A leucine in a short loop between two strands sat at the centre of this site on a sodium:proton antiporter from Lactiplantibacillus. The binder was a nanobody, numbered here sequentially rather than by an antibody scheme.

Target sequence: MGVNSMLSLGIRPGLIASHTIVINDALSYQIRLSKLRLGPDVYRLDIRATTTLGRLTVSHAHYHNFATAQQAFNHQRHQLESH

Starting nanobody: QVQLVETGGGLVQAGGSLRLSCAASGRTSSIYSMAWFRQAPGTEREFVALILRDGSTLYADSVKGRFVISRDNDKNMAYLQMNSLKSEDTAIYYCGAASSSGRYSGEGYSGVAYWGQGTQVTVSS

Backbone model:
């Protein structure tokens, strides 16, 4: 049994996942899940839109549990894909 | 070149409604998208709503469900219907317009080509 399991490394700060949904030539969304360096297990979920005006943050949320953050990421992805 | 003029601002009680108008004049055929931004004292200008030539819309999360952007392309007008107003909606509201029909990867609102002078909205409790 490997004693130095990869699970002991945890999730490194930075971008964990992203997903881009193109609506048309004038609008796309990017959903971003990141781990912050602030305190243990702080995660941020952003929705950014790339528009004719530029790249704008439409919403953001913070989570203190990776599983909850991942569920939120998947939920937002499915919501945006259904439109 | 294009000039934008906002009207319809004023004082309103929390829970009330206002409708803002933005009139465009000049070379208006160059306008693809119109948008509303707002700025409270001591803050940066923030995105509120965007409407494209084809009628597609985008809202900031803070106003979604309460504000409705619309446009009349024949009159070169954009409108912002603001319902269920809160004190946090107090700001100067600016109309902006972009001439590009494609996505622009610059940050923030750096793709806005034309700005109005703004109209004050004050929401009292």
């Amino acid at each position: 049994m490997g004693v130095n399991s990869m699970l002991s490394l945890g999730i490194r700060p930075g971008l964990i996942a992203s997903h881009t949904i193109v609506i048309n030539d004038a609008l796309s969304y990017q959903i971003r899940l990141s781990k912050l360096r602030l305190g243990p297990d702080v995660y941020r979920l952003d929705i950014r839109a790339t528009t004719t005006l530029g790249r704008l943050t439409v919403s953001h949320a913070h989570y203190h549990n990776f599983a909850t953050a991942q569920q939120a990421f998947n939920h937002q992805r499915h919501q945006l894909e259904s439109h | 070149q294009v000039q934008l003029v906002e009207t319809g601002g004023g004082l309103v009680q929390a829970g009330g409604s206002l409708r803002l108008s933005c009139a465009a004049s000049g070379r208006t055929s160059s306008i693809y998208s119109m948008a509303w931004f707002r700025q409270a004292p001591g803050t940066e200008r923030e995105f509120v709503a965007l409407i494209l030539r084809d009628g597609s819309t985008l809202y900031a999360d803070s106003v979604k469900g309460r504000f409705v952007i619309s446009r009349d392309n024949d009159k070169n007008m954009a409108y912002l219907q603001m319902n269920s107003l809160k004190s946090e909606d107090t700001a100067i509201y600016y109309c902006g317009a972009a001439s590009s029909s494609g996505r622009y990867s610059g940050e923030g609102y750096s793709g806005v080509a034309y700005w109005g002078q703004g109209t004050q909205v004050t929401v009292s409790s």

The nanobody's CDR1, CDR2, CDR3 and framework all converged on that leucine, the target's Leu53. CDR3 also formed backbone hydrogen bonds with the target's Asp25, Thr51, Leu53 and Arg55. All structures and binding effects here are predictions, not measurements, and may be mistaken. Each mutant was compared with the parent, the best design up to that point.

Changing serine 33 to lysine in CDR1 and glycine 111 to serine in CDR3 was predicted to diminish binding sharply. Ser33 had hydrogen-bonded to the target's Thr52, and Gly111 to the backbone of its Leu53. The mutant could not be placed reliably. Either larger side chain might have crowded the target loop.

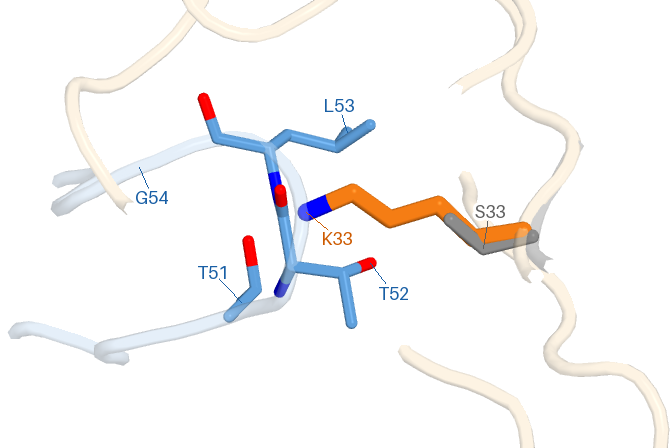
Serine 33 to lysine, overlaid on the parent's pose near target Thr52 and Leu53, with the old side chain gray, the new one orange and target residues blue. Throughout, dashed lines are the polar contacts of just the one model drawn; a bond that most other predictions lack is treated as absent in the text.

On its own, leucine 58 to phenylalanine in CDR2 was predicted to diminish binding. The leucine had rested against the target's Tyr29 and Val58, and the mutant had no dependable pose. Both side chains are hydrophobic, so the rigid ring's size or shape was the likely difficulty.

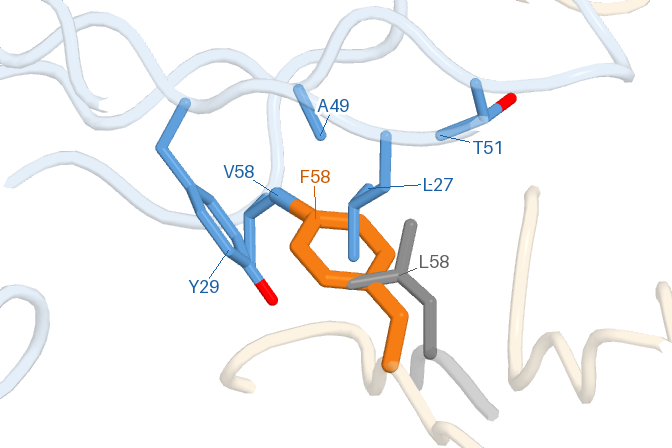
Leucine 58 to phenylalanine, near target Tyr29 and Val58.

Predicted binding also diminished with serine 101 to alanine and glycine 111 to serine, both in CDR3. The pose was again uncertain. Ser101 had only grazed the target, so suspicion fell on position 111, where glycine's flexibility may have permitted the backbone bond to the target's Leu53.

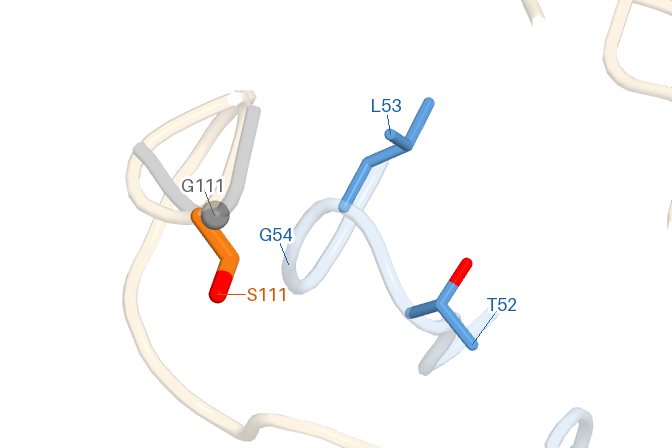
Glycine 111 to serine, beside target Thr52, Leu53 and Gly54.

Serine 56 to threonine in CDR2, with tyrosine 109 to proline in CDR3, was predicted to boost binding, and this mutant became the parent. Position 56 made no lasting contact either way, and proline, like tyrosine, only brushed the target's Leu53 and Leu56. Framework Phe37 gained contact with the target's Leu56, while Ala35 and Ala98 lost theirs with its central loop. Proline may have stiffened CDR3, but neither substitution was tested alone.

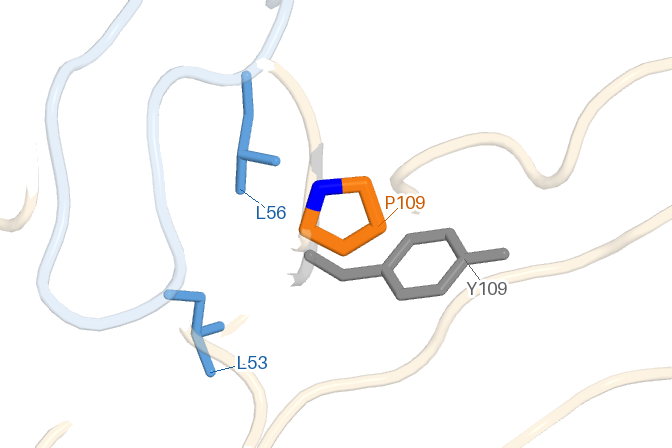
Tyrosine 109 to proline, near target Leu53 and Leu56.

Serine 33 to alanine in CDR1, together with arginine 103 to alanine in CDR3, was predicted to diminish binding. Ala33 touched the target's Leu53 but lacked a hydroxyl to bond with its Thr52. Ala103 kept the backbone bond to the target's Asp25, while giving up the arginine's hydrogen bond to Ser28 and most of its packing. Either loss could have been responsible.

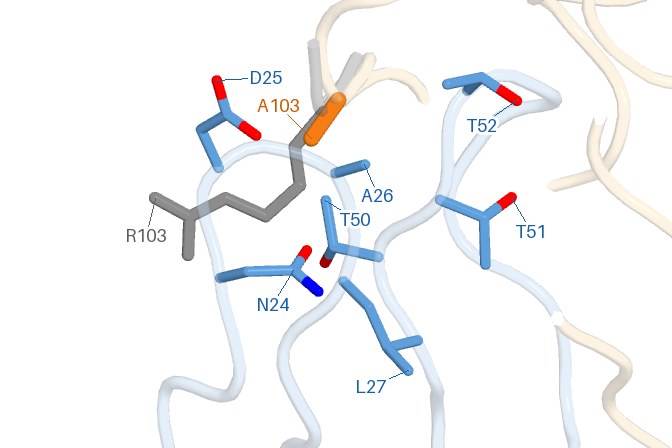
Arginine 103 to alanine, near target Asp25, Ala26, Leu27 and Thr50.

A predicted boost in binding came from alanine 98 to glycine in CDR3, which was carried forward. Neither residue made much contact itself. Elsewhere, binder Ser33, Leu52 and Pro109 settled against the target's Leu53, Thr52 and Leu56, respectively, while Phe37, Leu58 and Arg103 each gave up some contact. Removing the methyl group perhaps let the target loop seat more comfortably.

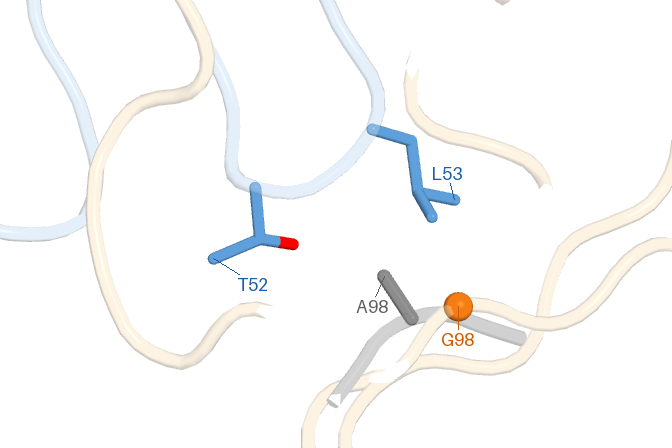
Alanine 98 to glycine, beside target Thr52 and Leu53.

Within CDR3, glutamate 107 to serine plus valine 112 to asparagine was predicted to diminish binding greatly. Glu107 had formed salt bridges with the target's Arg48 and Arg55, and Val112 had lain against its Leu53. No trustworthy pose emerged. The pair removed a complementary charge and made a hydrophobic contact polar, and either could have been costly.

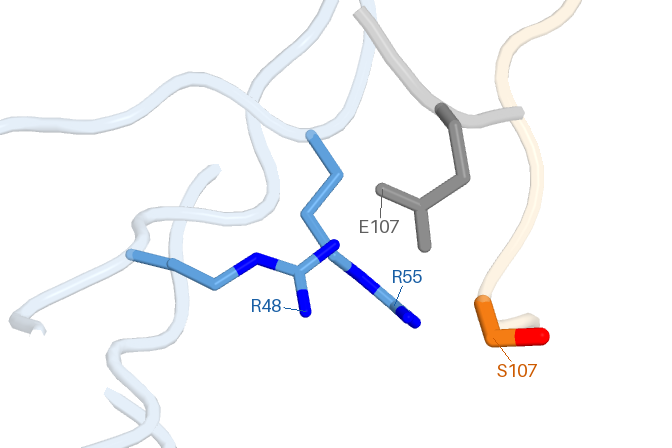
Glutamate 107 to serine, overlaid on the parent's pose near target Arg48 and Arg55.

Arginine 103 to alanine with tyrosine 104 to valine, both in CDR3, left predicted binding essentially unchanged, and the parent was retained. The backbone bonds to the target's Asp25 and Thr51 survived, and valine touched its Thr52 and Gly54. The main chain seemed to matter more here than the side chains, which pointed to Ser33 as the likelier cause of the earlier double-alanine result.

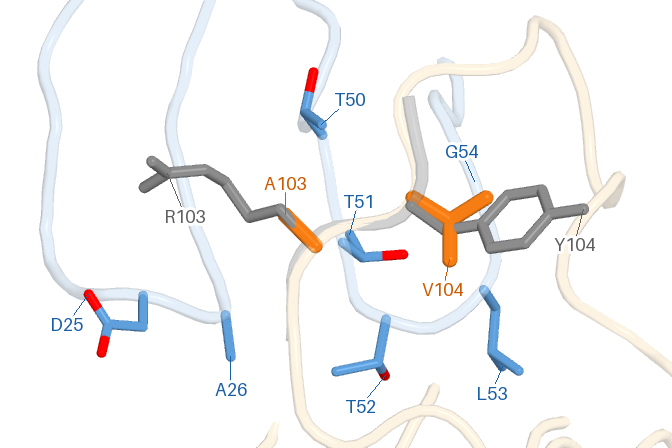
Arginine 103 to alanine and tyrosine 104 to valine, near target Asp25, Ala26, Thr51 and Gly54.

Glycine 102 to arginine in CDR3 made no appreciable difference to predicted binding and was not kept. Like the glycine, the arginine only skimmed the target's Asp25, Ala26, Thr51 and Thr52. No salt bridge formed, despite the nearby acid.

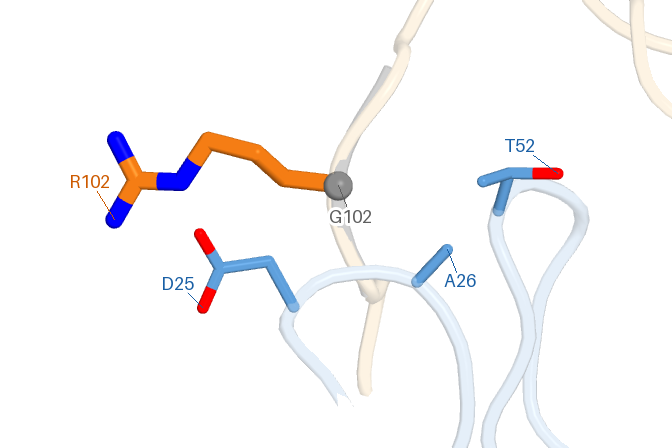
Glycine 102 to arginine, near target Asp25, Ala26 and Thr52.

Combining glycine 102 to arginine with arginine 103 to alanine likewise left predicted binding about level. Arg102 stayed peripheral. Ala103 lost contact with the target's Asn24, Leu27 and Ser28 but held the backbone bond to Asp25, again suggesting that the long side chain was dispensable.

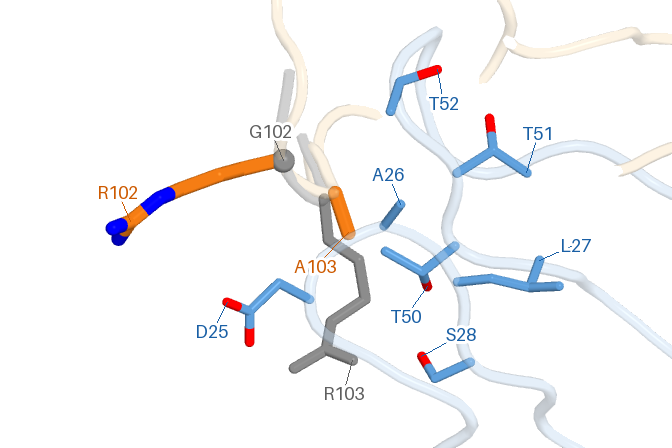
Glycine 102 to arginine and arginine 103 to alanine, near target Asp25, Leu27 and Ser28.

Serine 101 to tyrosine in CDR3 was predicted neither to boost nor to diminish binding, so the parent stood. Both residues made only glancing contact with the target's Ala26 and Thr52. The position apparently had room for a ring but offered it little to grip.

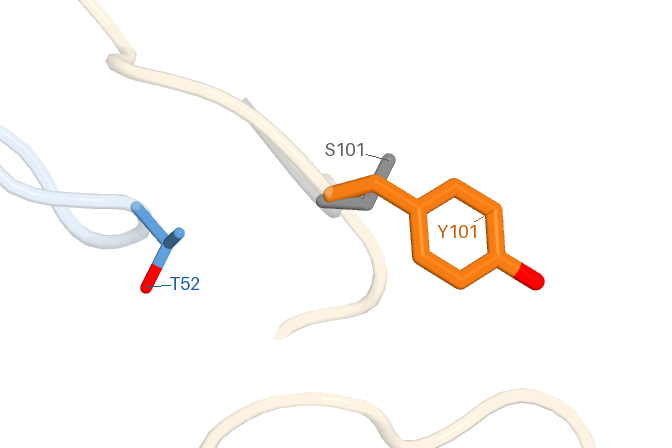
Serine 101 to tyrosine, near target Thr52.

Pairing leucine 58 to phenylalanine in CDR2 with serine 101 to isoleucine in CDR3 was predicted to diminish binding severely. Leu58 had leaned on the target's Tyr29, and the mutant's placement was unreliable. Since position 101 had accepted tyrosine, while Phe58 had been harmful alone, the phenylalanine was the stronger suspect.

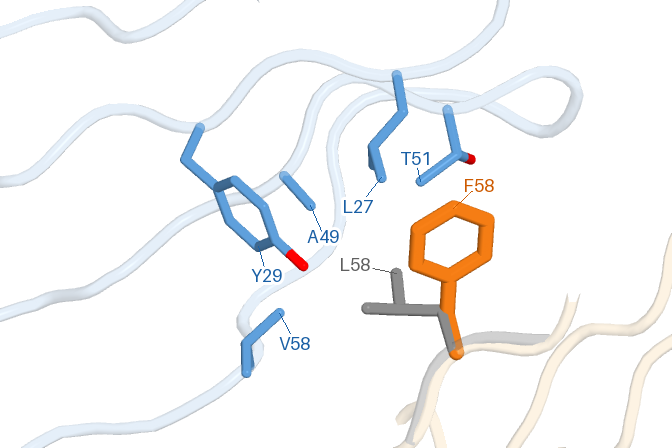
Leucine 58 to phenylalanine, overlaid on the parent's pose near target Tyr29 and Val58.

With glutamate 107 to aspartate in CDR3, predicted binding hardly moved, and glutamate was retained. The shorter acid kept the salt bridge to the target's Arg55 but no longer reached Arg48. Pairing with Arg55 appeared sufficient.

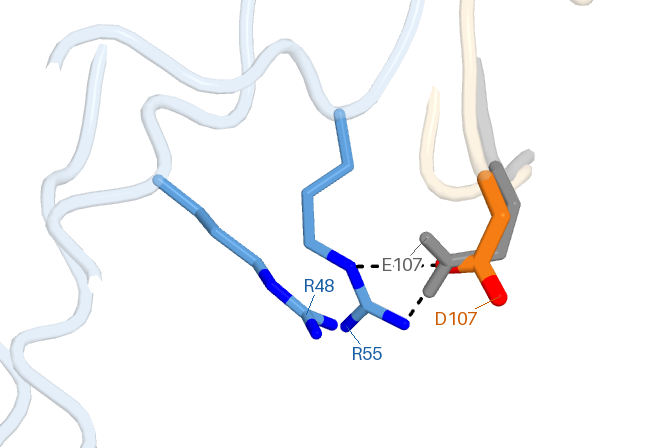
Glutamate 107 to aspartate, near target Arg48 and Arg55.

Tyrosine 59 to isoleucine in CDR2 and serine 100 to lysine in CDR3 were together predicted to diminish binding. Position 59 stayed at the fringe of the target's Val58. Lys100 formed a salt bridge with the target's Asp25, where serine had merely grazed Thr52, and Pro109 lost contact with the target's Leu56. These changes did not clearly explain the result, but a new ion pair was no guarantee of improvement.

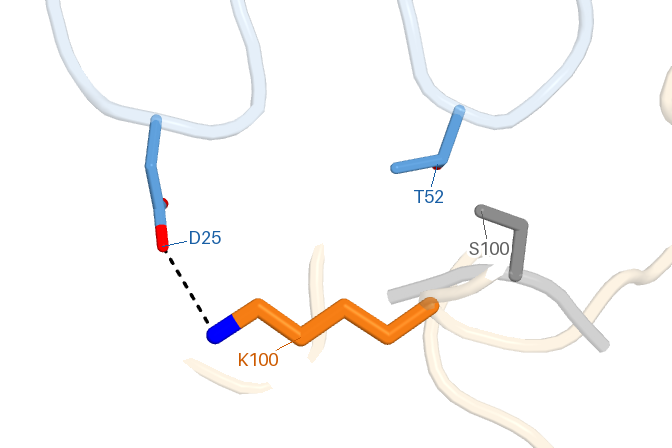
Serine 100 to lysine, near target Asp25 and Thr52.

The mutant carrying leucine 50 to asparagine in CDR2 and glycine 111 to phenylalanine in CDR3 was predicted to have diminished binding. Polar Asn50 largely withdrew from the target's Thr51 and Leu53, which leucine had covered. Phe111 lay against the target's Leu53 and Gly54 but lost glycine's backbone bond. Both changes plausibly loosened the hold on the central loop.

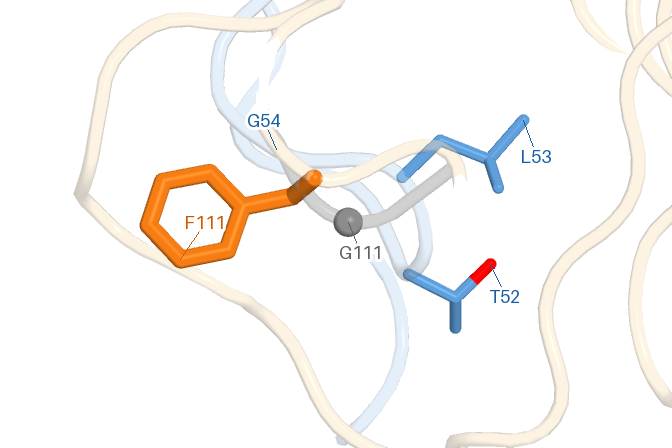
Glycine 111 to phenylalanine, beside target Leu53 and Gly54.

Serine 33 to tyrosine in CDR1, alongside glycine 102 to methionine in CDR3, was predicted to diminish binding markedly. The model found no convincing pose. Position 102 had already tolerated arginine, so the likelier problem was a large ring where Ser33 had fitted against the target's Thr52 and Leu53.

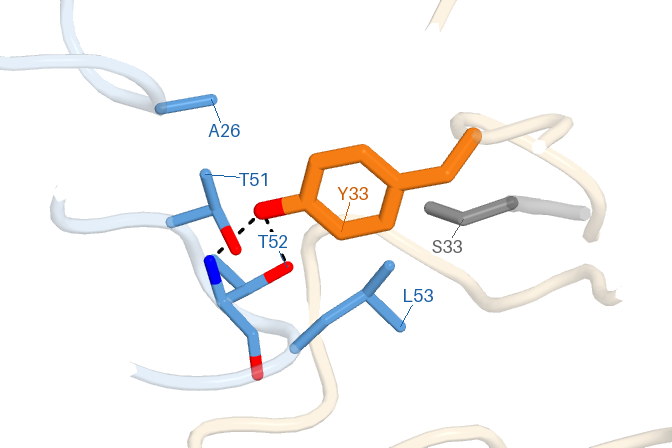
Serine 33 to tyrosine, near target Thr51, Thr52 and Leu53.

For tyrosine 104 to tryptophan with glycine 108 to lysine, both in CDR3, predicted binding diminished steeply. The backbone bonds from these positions to the target's Thr51 and Arg55 disappeared, as did those from Arg103 to its Asn24 and Asp25. Trp104 only brushed Asp25, and Lys108 made no sustained contact. Added bulk, or a positive charge near the target's arginines, may have displaced CDR3.

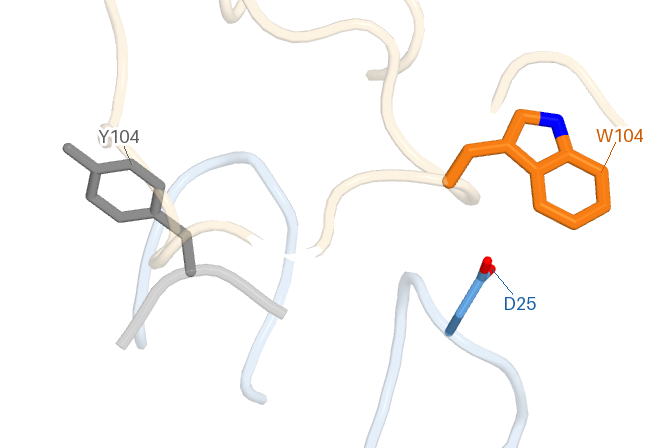
Tyrosine 104 to tryptophan near target Asp25, with the parent overlaid on the mutant's pose.

Serine 100 to glycine and glycine 102 to valine in CDR3 had little effect on predicted binding and were not adopted. Both positions remained in marginal contact with the target around Thr52, consistent with a permissive edge of the interface.

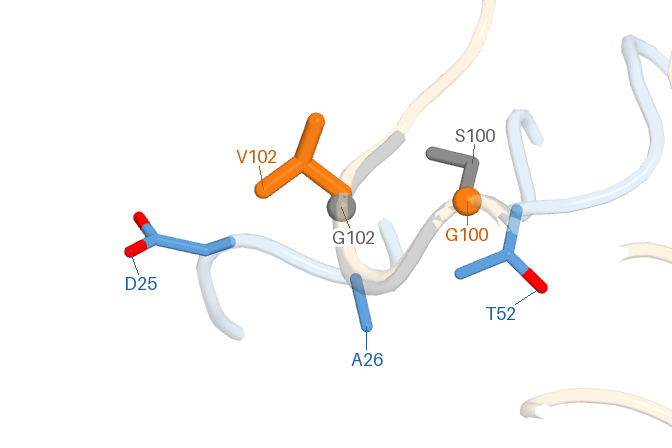
Serine 100 to glycine and glycine 102 to valine, near target Asp25, Ala26 and Thr52.

The best design therefore carried serine 56 to threonine, alanine 98 to glycine and tyrosine 109 to proline. It was predicted to bind far better than the starting nanobody, with moderate confidence in the modelled interface.

Final nanobody: QVQLVETGGGLVQAGGSLRLSCAASGRTSSIYSMAWFRQAPGTEREFVALILRDGTTLYADSVKGRFVISRDNDKNMAYLQMNSLKSEDTAIYYCGAGSSSGRYSGEGPSGVAYWGQGTQVTVSS

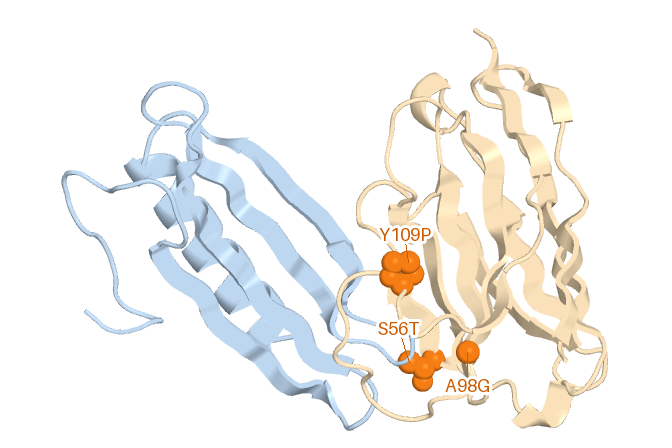
The final complex, with the target pale blue, the binder pale orange and the substituted side chains as orange spheres.

Overall, the predictions favored a close fit around the target's Thr52 and Leu53: a small hydrogen-bonding serine at binder position 33, hydrophobic Leu50 and Val112, and glycine at 98. They favored leucine at 58 against the target's Tyr29, and an acid of either length at 107 facing its Arg55. Binder Phe37, Phe47 and Pro109 covered the target's Leu56, though proline's benefit was never separated from Thr56's. CDR3's backbone bonds to the target's Asp25, Thr51, Leu53 and Arg55 appeared central, with glycines at 108 and 111, whereas binder positions 100 to 103 tolerated several changes without gain.

The predictions argued most directly against phenylalanine at 58. On the weaker evidence of paired substitutions, they also disfavored replacing Ser33, Gly108 or Gly111, putting tryptophan at 104, removing the charge at 107, and placing polar side chains at 50 or 112 beside the target's central leucine.